Interviewer: The target is a bacterial polymerase beta nucleotidyltransferase domain-containing protein. Its site spans helices, strands and loops, mixing hydrophobic and charged side chains.

The target sequence is: MPEGSSNNGRKKKEKKEVLRPLVHSLREALGENLVALVLFGSRARGERRRASDWDIFVLARSLPDSPMKRYGRLRSLSKEEPEGGVSFLAKTQTEFEEGFPSFYLDLALDGVILYDSDGYMDSKLRRIREIIKETGLKRERIPGGFFWDWKKYPGPDWEIRWKGFEVGG

The starting 69-residue minibinder is: MSLIERLLRRLNPEEREKFLRILRRAGFGSDDLDALVFAFWKLSTEKNPRLAEIVRRFVEEVEEERRRR

In silico complex, binder last:
């Protein structure tokens, strides 16, 4: 007898349903400017905490230069927020491609794609997961968050970029 | 001095711990104002409006500094 069902798939469906009104509002307001929306943080990881908010990564083609103006714009659009509230982290597509902060590693492990124009974000998250394999980095839980550490330290001359992992210059 | 270090100097020990916990989860560099705005969002949805206001004012101060260039 086959046992169990994909509990992970059902939980992703539930999160997407809760966030559907917010996603709809953002898509209507931003139109073609919206590249992707990704749930991250404790809700994406399935870590149940009372009253925790929903952490949303917003990727757009263009955004105001001022981070506080980005906040004002997104706040004005987030009237359909779920219980617990929403916290946005917003970047332009250009900004997303210019660097490789450790946040992207977390995004690839935990992220739940809520909206993805043309499969751009799915492709990027898959690429990050490939890079994780190349680097041999492993995420460790620590008090207050996570830490990425090497299974085998490659020495001081390393670099992670979208193009790949490099050692020894 | 990094933006994070400048902000931490305005905080008491309890505020510093809460703020740093948020930033560790975000994994952003020390000069990323969007990460600080994300911290402001999270603090605004929690019962810590005082810390949220400190972060907001700091971000606006840095934005003003950058406009003067």
């Amino acid at each position: 007898m086959p046992e169990g069902s994909s509990n992970n798939g059902r939980k992703k469906k539930e999160k997407k349903e809760v966030l559907r009104p917010l996603v709809h509002s953002l898509r209507e307001a931003l139109g073609e400017n919206l590249v992707a929306l990704v749930l991250f943080g404790s809700r994406a990881r399935g870590e149940r905490r009372r009253a925790s908010d929903w952490d949303i990564f917003v990727l757009a083609r263009s955004l105001p230069d001022s981070p506080m103006k980005r906040y004002g714009r997104l706040r004005s659009l987030s009237k359909e927020e779920p219980e617990g509230g929403v916290s946005f982290l917003a970047k332009t597509q250009t900004e997303f491609e210019e660097g490789f902060p450790s946040f992207y590693l977390d995004l690839a492990l935990d992220g739940v794609i809520l909206y993805d124009s043309d499969g751009y974000m799915d492709s990027k998250l898959r690429r990050i997961r490939e890079i994780i394999k190349e680097t041999g980095l492993k995420r460790e839980r620590i008090p207050g968050g996570f830490f990425w550490d090497w299974k085998k330290y490659p020495g001081p001359d390393w670099e992670i970029r979208w193009k790949g992992f490099e050692v020894g210059g | 001095m990094s933006l994070i270090e400048r902000l931490l100097r305005r905080l008491n020990p309890e505020e510093r711990e809460k703020f740093l916990r948020i930033l560790r989860r975000a994994g952003f560099g020390s000069d990323d104002l969007d990460a600080l705005v994300f911290a402001f969002w999270k603090l605004s949805t929690e019962k810590n409006p005082r810390l949220a206001e400190i972060v907001r004012r700091f971000v606006e101060e840095v934005e003003e500094e950058r406009r003067r260039r």

How should we read the comparisons?

Designer: All structures and binding outcomes here are computer predictions, not measurements. Each mutant carries substitutions in the binder and is compared with the reference, the best design so far.

Interviewer: How does p.Val59Asn + p.Glu63His affect binding strength?

Designer: Predicted strength drops sharply. In the reference, both residues touch target Met68, and binder Glu63 hydrogen-bonds to that residue's backbone and to target Ser66. The mutant has no reliable pose, and neither substitution can be blamed alone.

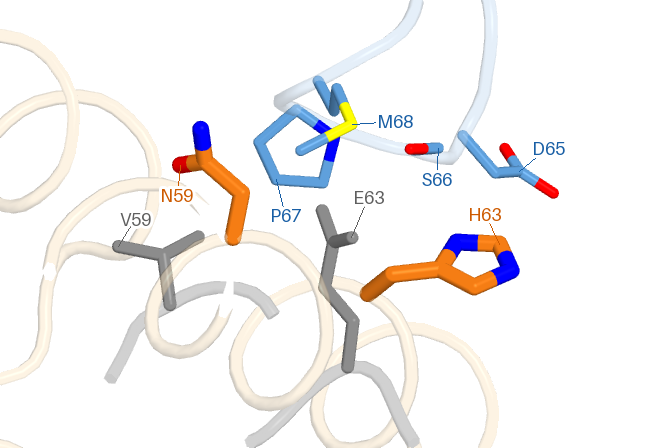
p.Val59Asn + p.Glu63His near target Ser66, Pro67 and Met68, with old side chains gray, new ones orange and target residues blue. In every panel, a dashed line is a polar contact in that particular model; the text counts only contacts that most of the models share.

Interviewer: What happens with p.Phe28Tyr + p.Phe40His?

Designer: Predicted binding stays put. Binder position 28 leaves target Leu89 and Phe103, while binder position 40 keeps target Tyr71 but loses Met68. The contacts don't explain this tolerance.

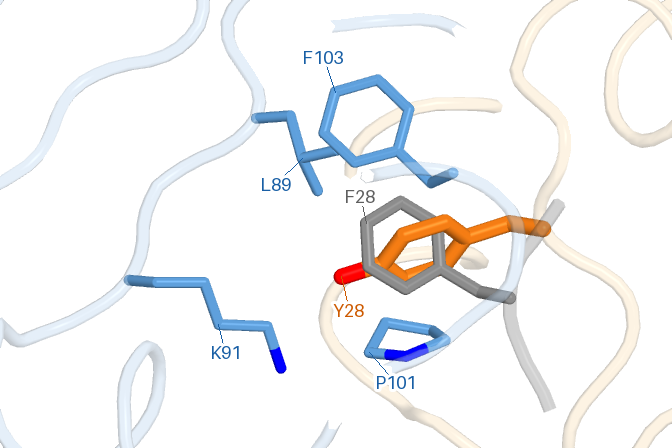
p.Phe28Tyr beside target Leu89, Pro101 and Phe103.

Interviewer: Does p.Ala26Glu bind more tightly or more loosely?

Designer: Neither; it is expected to bind about as well. Alanine only grazes target Phe103, and glutamate finds no lasting partner.

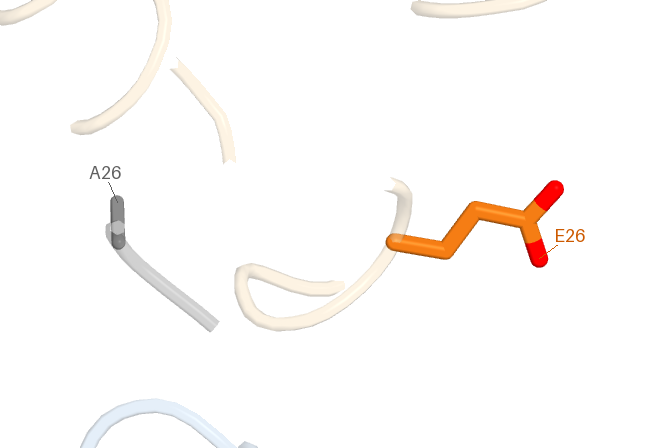
p.Ala26Glu, with the old binder overlaid on the new pose and no target residue close enough to draw.

Interviewer: What's the verdict on p.Glu15Asp + p.Trp41Tyr?

Designer: Unfavorable: weaker predicted binding. Tyrosine hydrogen-bonds to target Tyr71's backbone but loses tryptophan's packing against target Leu74 and Arg75. Binder position 15 has no steady target contact, though its effect can't be separated.

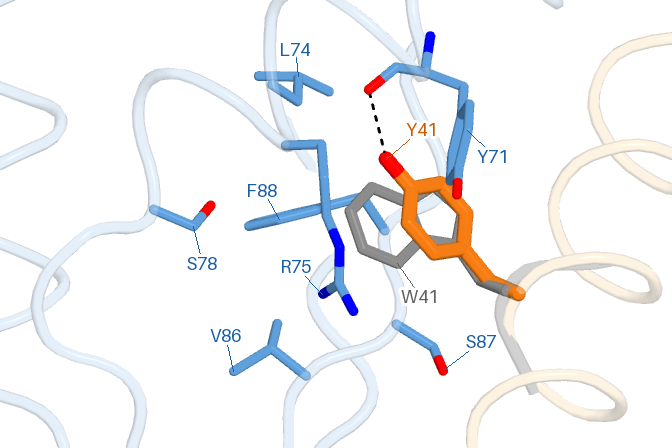
p.Trp41Tyr among target Tyr71, Leu74, Arg75 and Phe88.

Interviewer: Would p.Trp41Ser hold the target more firmly?

Designer: No, about as firmly, by prediction. Serine also loses packing against target Leu74 and Arg75, but hydrogen-bonds to the backbone of target Phe88, which may compensate.

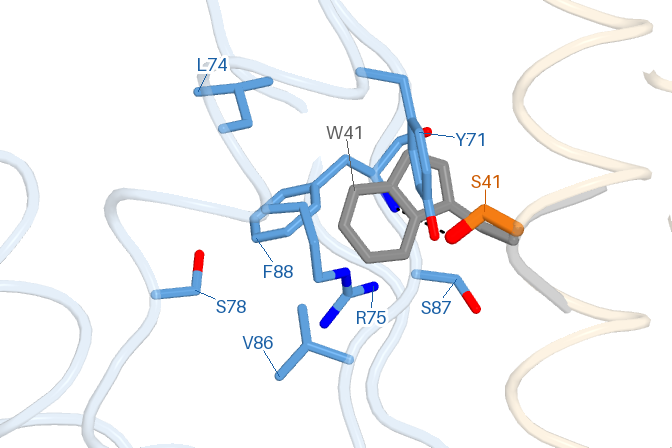
p.Trp41Ser among target Tyr71, Ser87 and Phe88.

Interviewer: What's the impact of p.Leu33Asn?

Designer: Computed binding strength decreases. Leucine rests against target Pro67, whereas polar asparagine hardly reaches it. Neighboring binder Asp34 also loses its salt bridge to target Arg70, suggesting that leucine steadies this stretch.

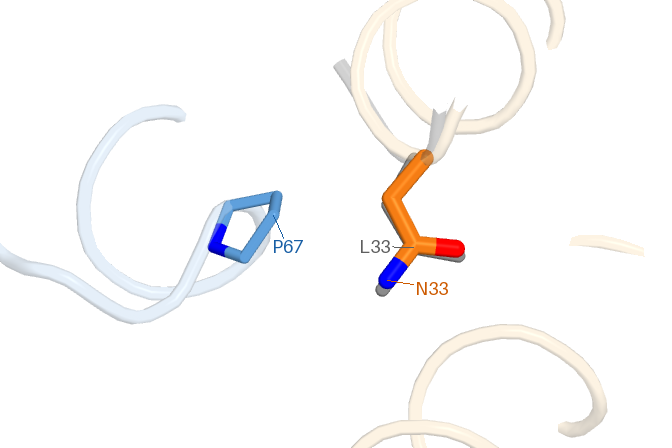
p.Leu33Asn beside target Pro67.

Interviewer: Suppose I introduce p.Trp41Gln?

Designer: Predicted binding increases, making this the reference. Glutamine keeps packing against target Tyr71, Ser87 and Phe88, and hydrogen-bonds to both Arg75 and the Phe88 backbone. It seems to combine serine's polarity with more reach.

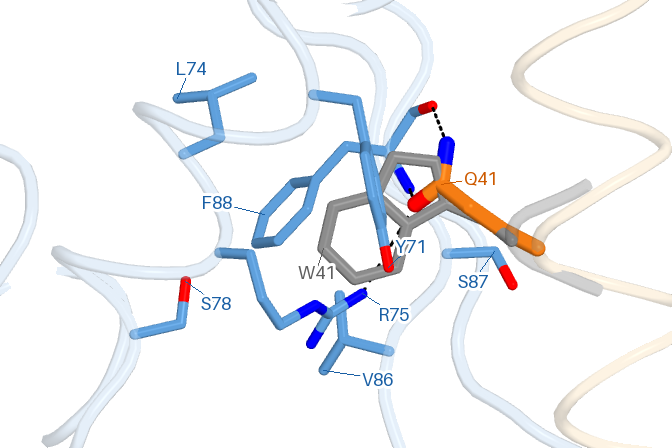
p.Trp41Gln among target Tyr71, Arg75, Ser87 and Phe88.

Interviewer: Is p.Ala26Tyr tighter or looser than the reference?

Designer: Tighter in the prediction, and it is carried forward. Tyrosine lies against target Phe40 and Asp55, hydrogen-bonding to the latter. Its ring and hydroxyl plausibly suit this aromatic and acidic pair, which neither alanine nor glutamate engages.

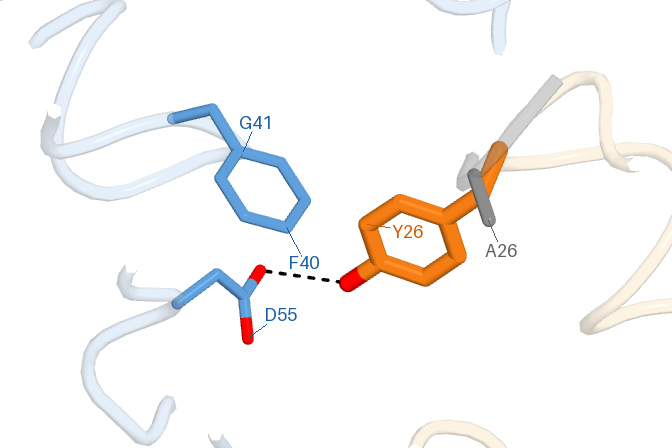
p.Ala26Tyr beside target Phe40, Gly41 and Asp55.

Interviewer: Your verdict on p.Phe40Trp?

Designer: Indifferent: no real predicted change. Either ring contacts target Met68 and Tyr71. Binder Gln41 loses its hydrogen bond to target Arg75, so that bond may not be essential.

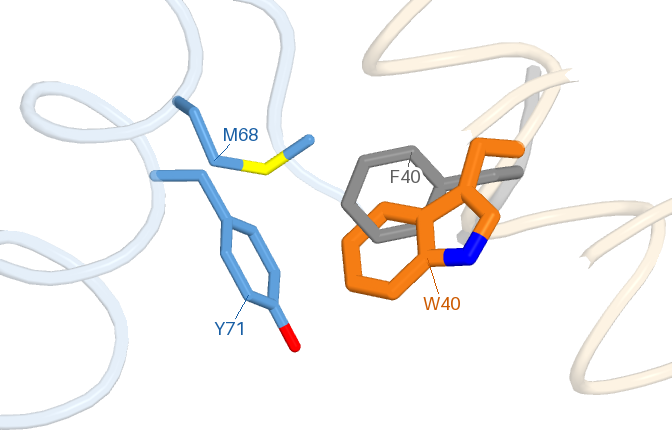
p.Phe40Trp beside target Met68 and Tyr71.

Interviewer: Would p.Ala35Arg give a firmer hold?

Designer: No, the modelled hold is weaker. Alanine just brushes target Leu89, while arginine reaches Pro101. Meanwhile, binder Gly27 loses its backbone hydrogen bond to target Phe103, and binder Phe28 loses its packing. The longer side chain may displace that binder loop.

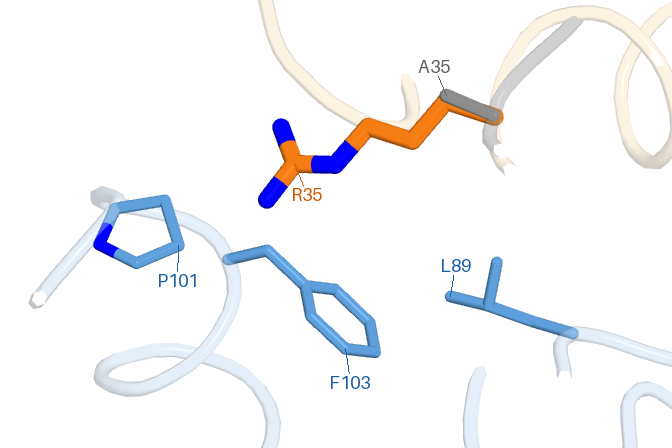
p.Ala35Arg near target Leu89, Pro101 and Phe103.

Interviewer: How does p.Arg56Met affect binding strength?

Designer: Predicted strength is essentially unaffected. Both side chains lean on target Met68, suggesting that this contact needs no charge.

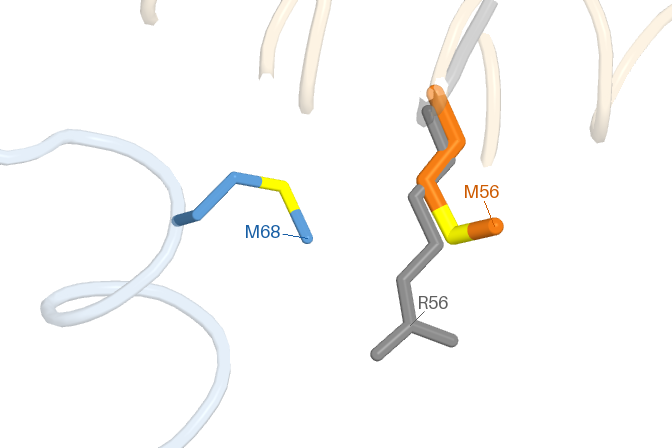
p.Arg56Met beside target Met68.

Interviewer: What happens with p.Asp34Ile?

Designer: Computed binding holds steady. Salt bridges to target Arg70 and Lys91 disappear, but isoleucine adds packing against target Leu89 and removes a negative charge near target Glu95. These effects may cancel.

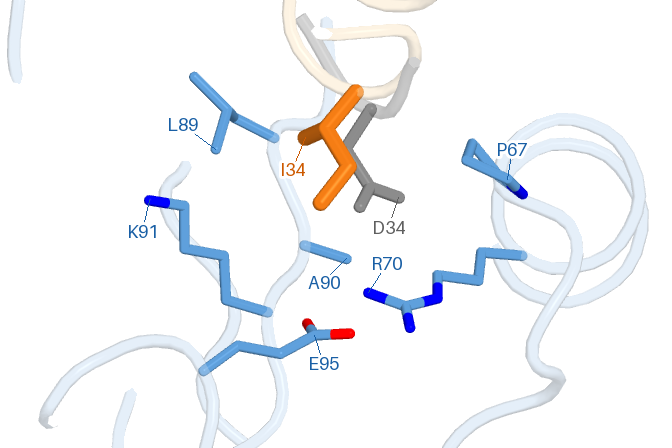
p.Asp34Ile among target Pro67, Arg70, Leu89, Lys91 and Glu95.

Interviewer: Does p.Ile4Val + p.Leu23Met bind more tightly or more loosely?

Designer: More tightly, by prediction, so both join the reference. Neither position steadily touches the target before or after. The contacts don't explain the gain, and neither substitution can take sole credit.

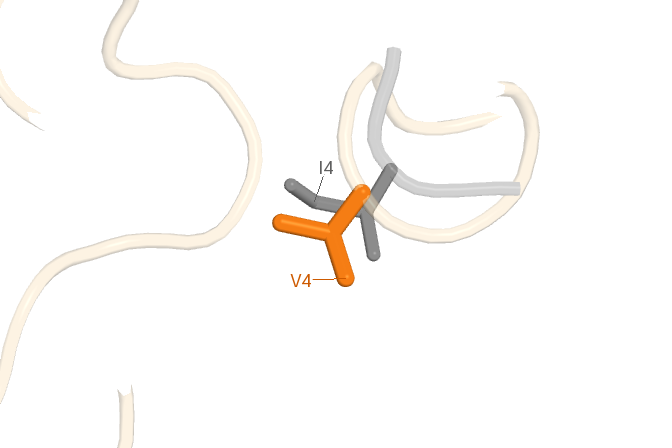
p.Ile4Val, with no target residue close enough to draw.

Interviewer: What's the verdict on p.Ala35Gln + p.Phe38Ile?

Designer: Unfavorable: much weaker predicted binding. Isoleucine lacks phenylalanine's contact with target Asp55, glutamine only skims target Leu89 and Phe103, and binder Gly27 loses its backbone bond to Phe103. A branched side chain may fit less well than the ring, but either substitution could be responsible.

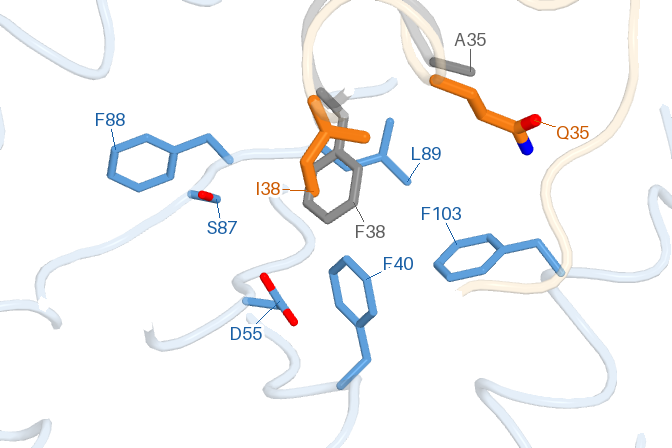
p.Ala35Gln + p.Phe38Ile among target Phe40, Asp55, Leu89 and Phe103.

Interviewer: Would p.Arg56Gln hold on more firmly?

Designer: No, the expected hold is about the same. Glutamine preserves the contact with target Met68, as methionine does.

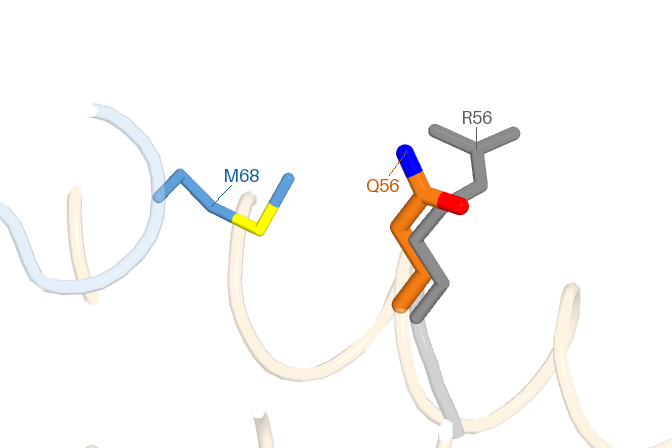
p.Arg56Gln beside target Met68.

Interviewer: What's the impact of p.Arg25Lys?

Designer: Modelled binding strength is about unchanged. Both positive side chains only graze target Asp106 and Gly144, and lysine's added contacts with target Arg45 and Gly145 are similarly faint.

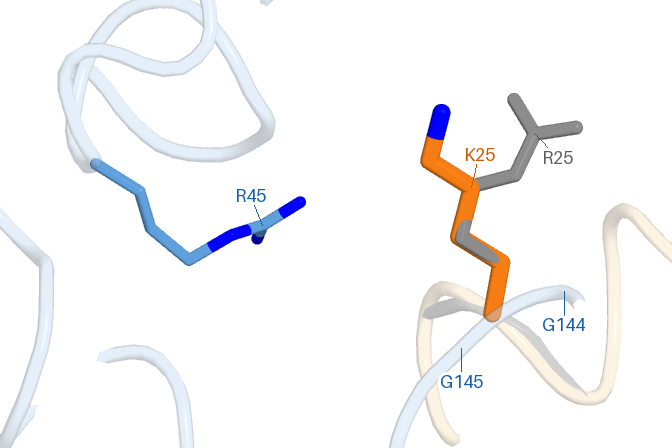
p.Arg25Lys near target Arg45, Gly144 and Gly145.

Interviewer: Suppose I introduce p.Phe38Tyr + p.Gln41Tyr?

Designer: Predicted binding falls steeply. Binder Tyr38 gains a hydrogen bond to target Asp55 but loses packing against Phe88. Binder Tyr41 bonds to target Val86's backbone, giving up glutamine's bonds to target Arg75 and Phe88. The added bulk may crowd the site, though the two effects aren't separated.

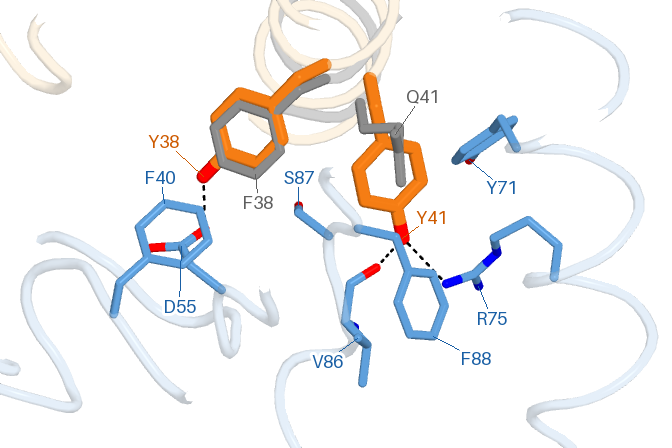
p.Phe38Tyr + p.Gln41Tyr among target Asp55, Arg75, Val86 and Phe88.

Interviewer: Is p.Arg24Tyr tighter or looser?

Designer: Neither; predicted binding is similar. Arginine scarcely meets target Phe146 and tyrosine makes no stable contact, so little seems at stake.

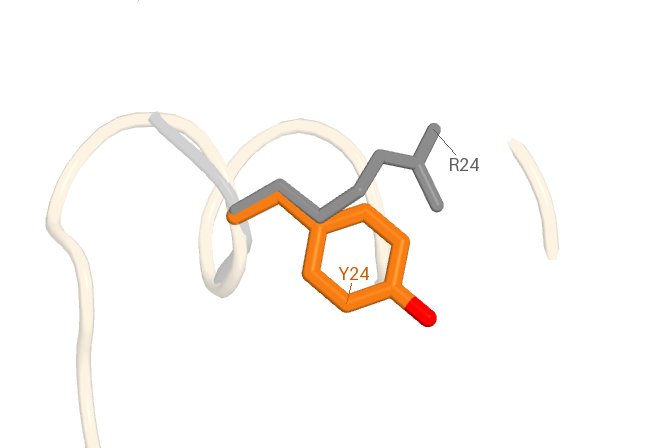
p.Arg24Tyr, with no target residue close enough to draw.

Interviewer: Which design comes out best?

Designer: The one carrying p.Ile4Val + p.Leu23Met + p.Ala26Tyr + p.Trp41Gln. It is predicted to bind far better than the start, with a confidently modelled interface.

Its sequence is: MSLVERLLRRLNPEEREKFLRIMRRYGFGSDDLDALVFAFQKLSTEKNPRLAEIVRRFVEEVEEERRRR

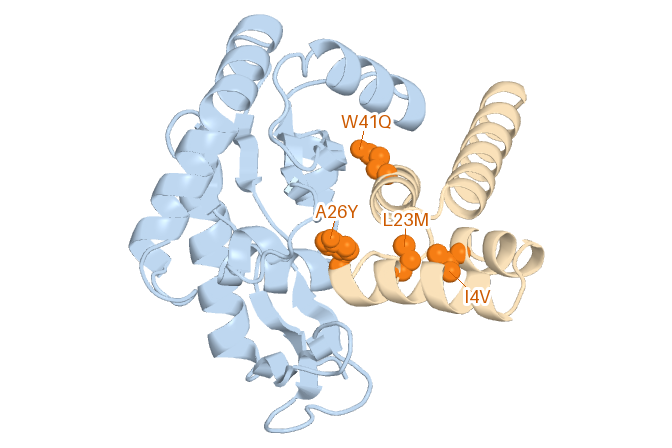
The final complex, with the target pale blue, the binder pale orange and side chains that differ from the start as orange spheres.

Interviewer: What does this target want from a binder?

Designer: The predictions favor packing combined with well-placed hydrogen bonds. Binder Tyr26 offers a ring and hydroxyl to target Phe40 and Asp55. Binder Phe38 covers those residues and the target strand from Ser87 to Leu89. At binder position 41, medium-sized, polar glutamine does best, reaching target Arg75 and the Phe88 backbone.

Around these, hydrophobic binder residues Leu33, Val37, Phe40 and Val59 cover target Pro67, Met68 and Tyr71. Binder Glu63 hydrogen-bonds to target Ser66, binder Gly27 to target Ser102 and Phe103, and binder Lys42 pairs with target Asp53 and Asp55, though none of these three is tested alone. Binder Val4 and Met23 are favored together, while positions 24, 25, 34 and 56 tolerate the replacements tried, and 28 and 40 accept other rings.

In the binder, the predictions disfavor asparagine at 33 and arginine at 35. They also disfavor the double substitutions that replace Phe38, put tyrosine at 41, or change Val59 and Glu63 together.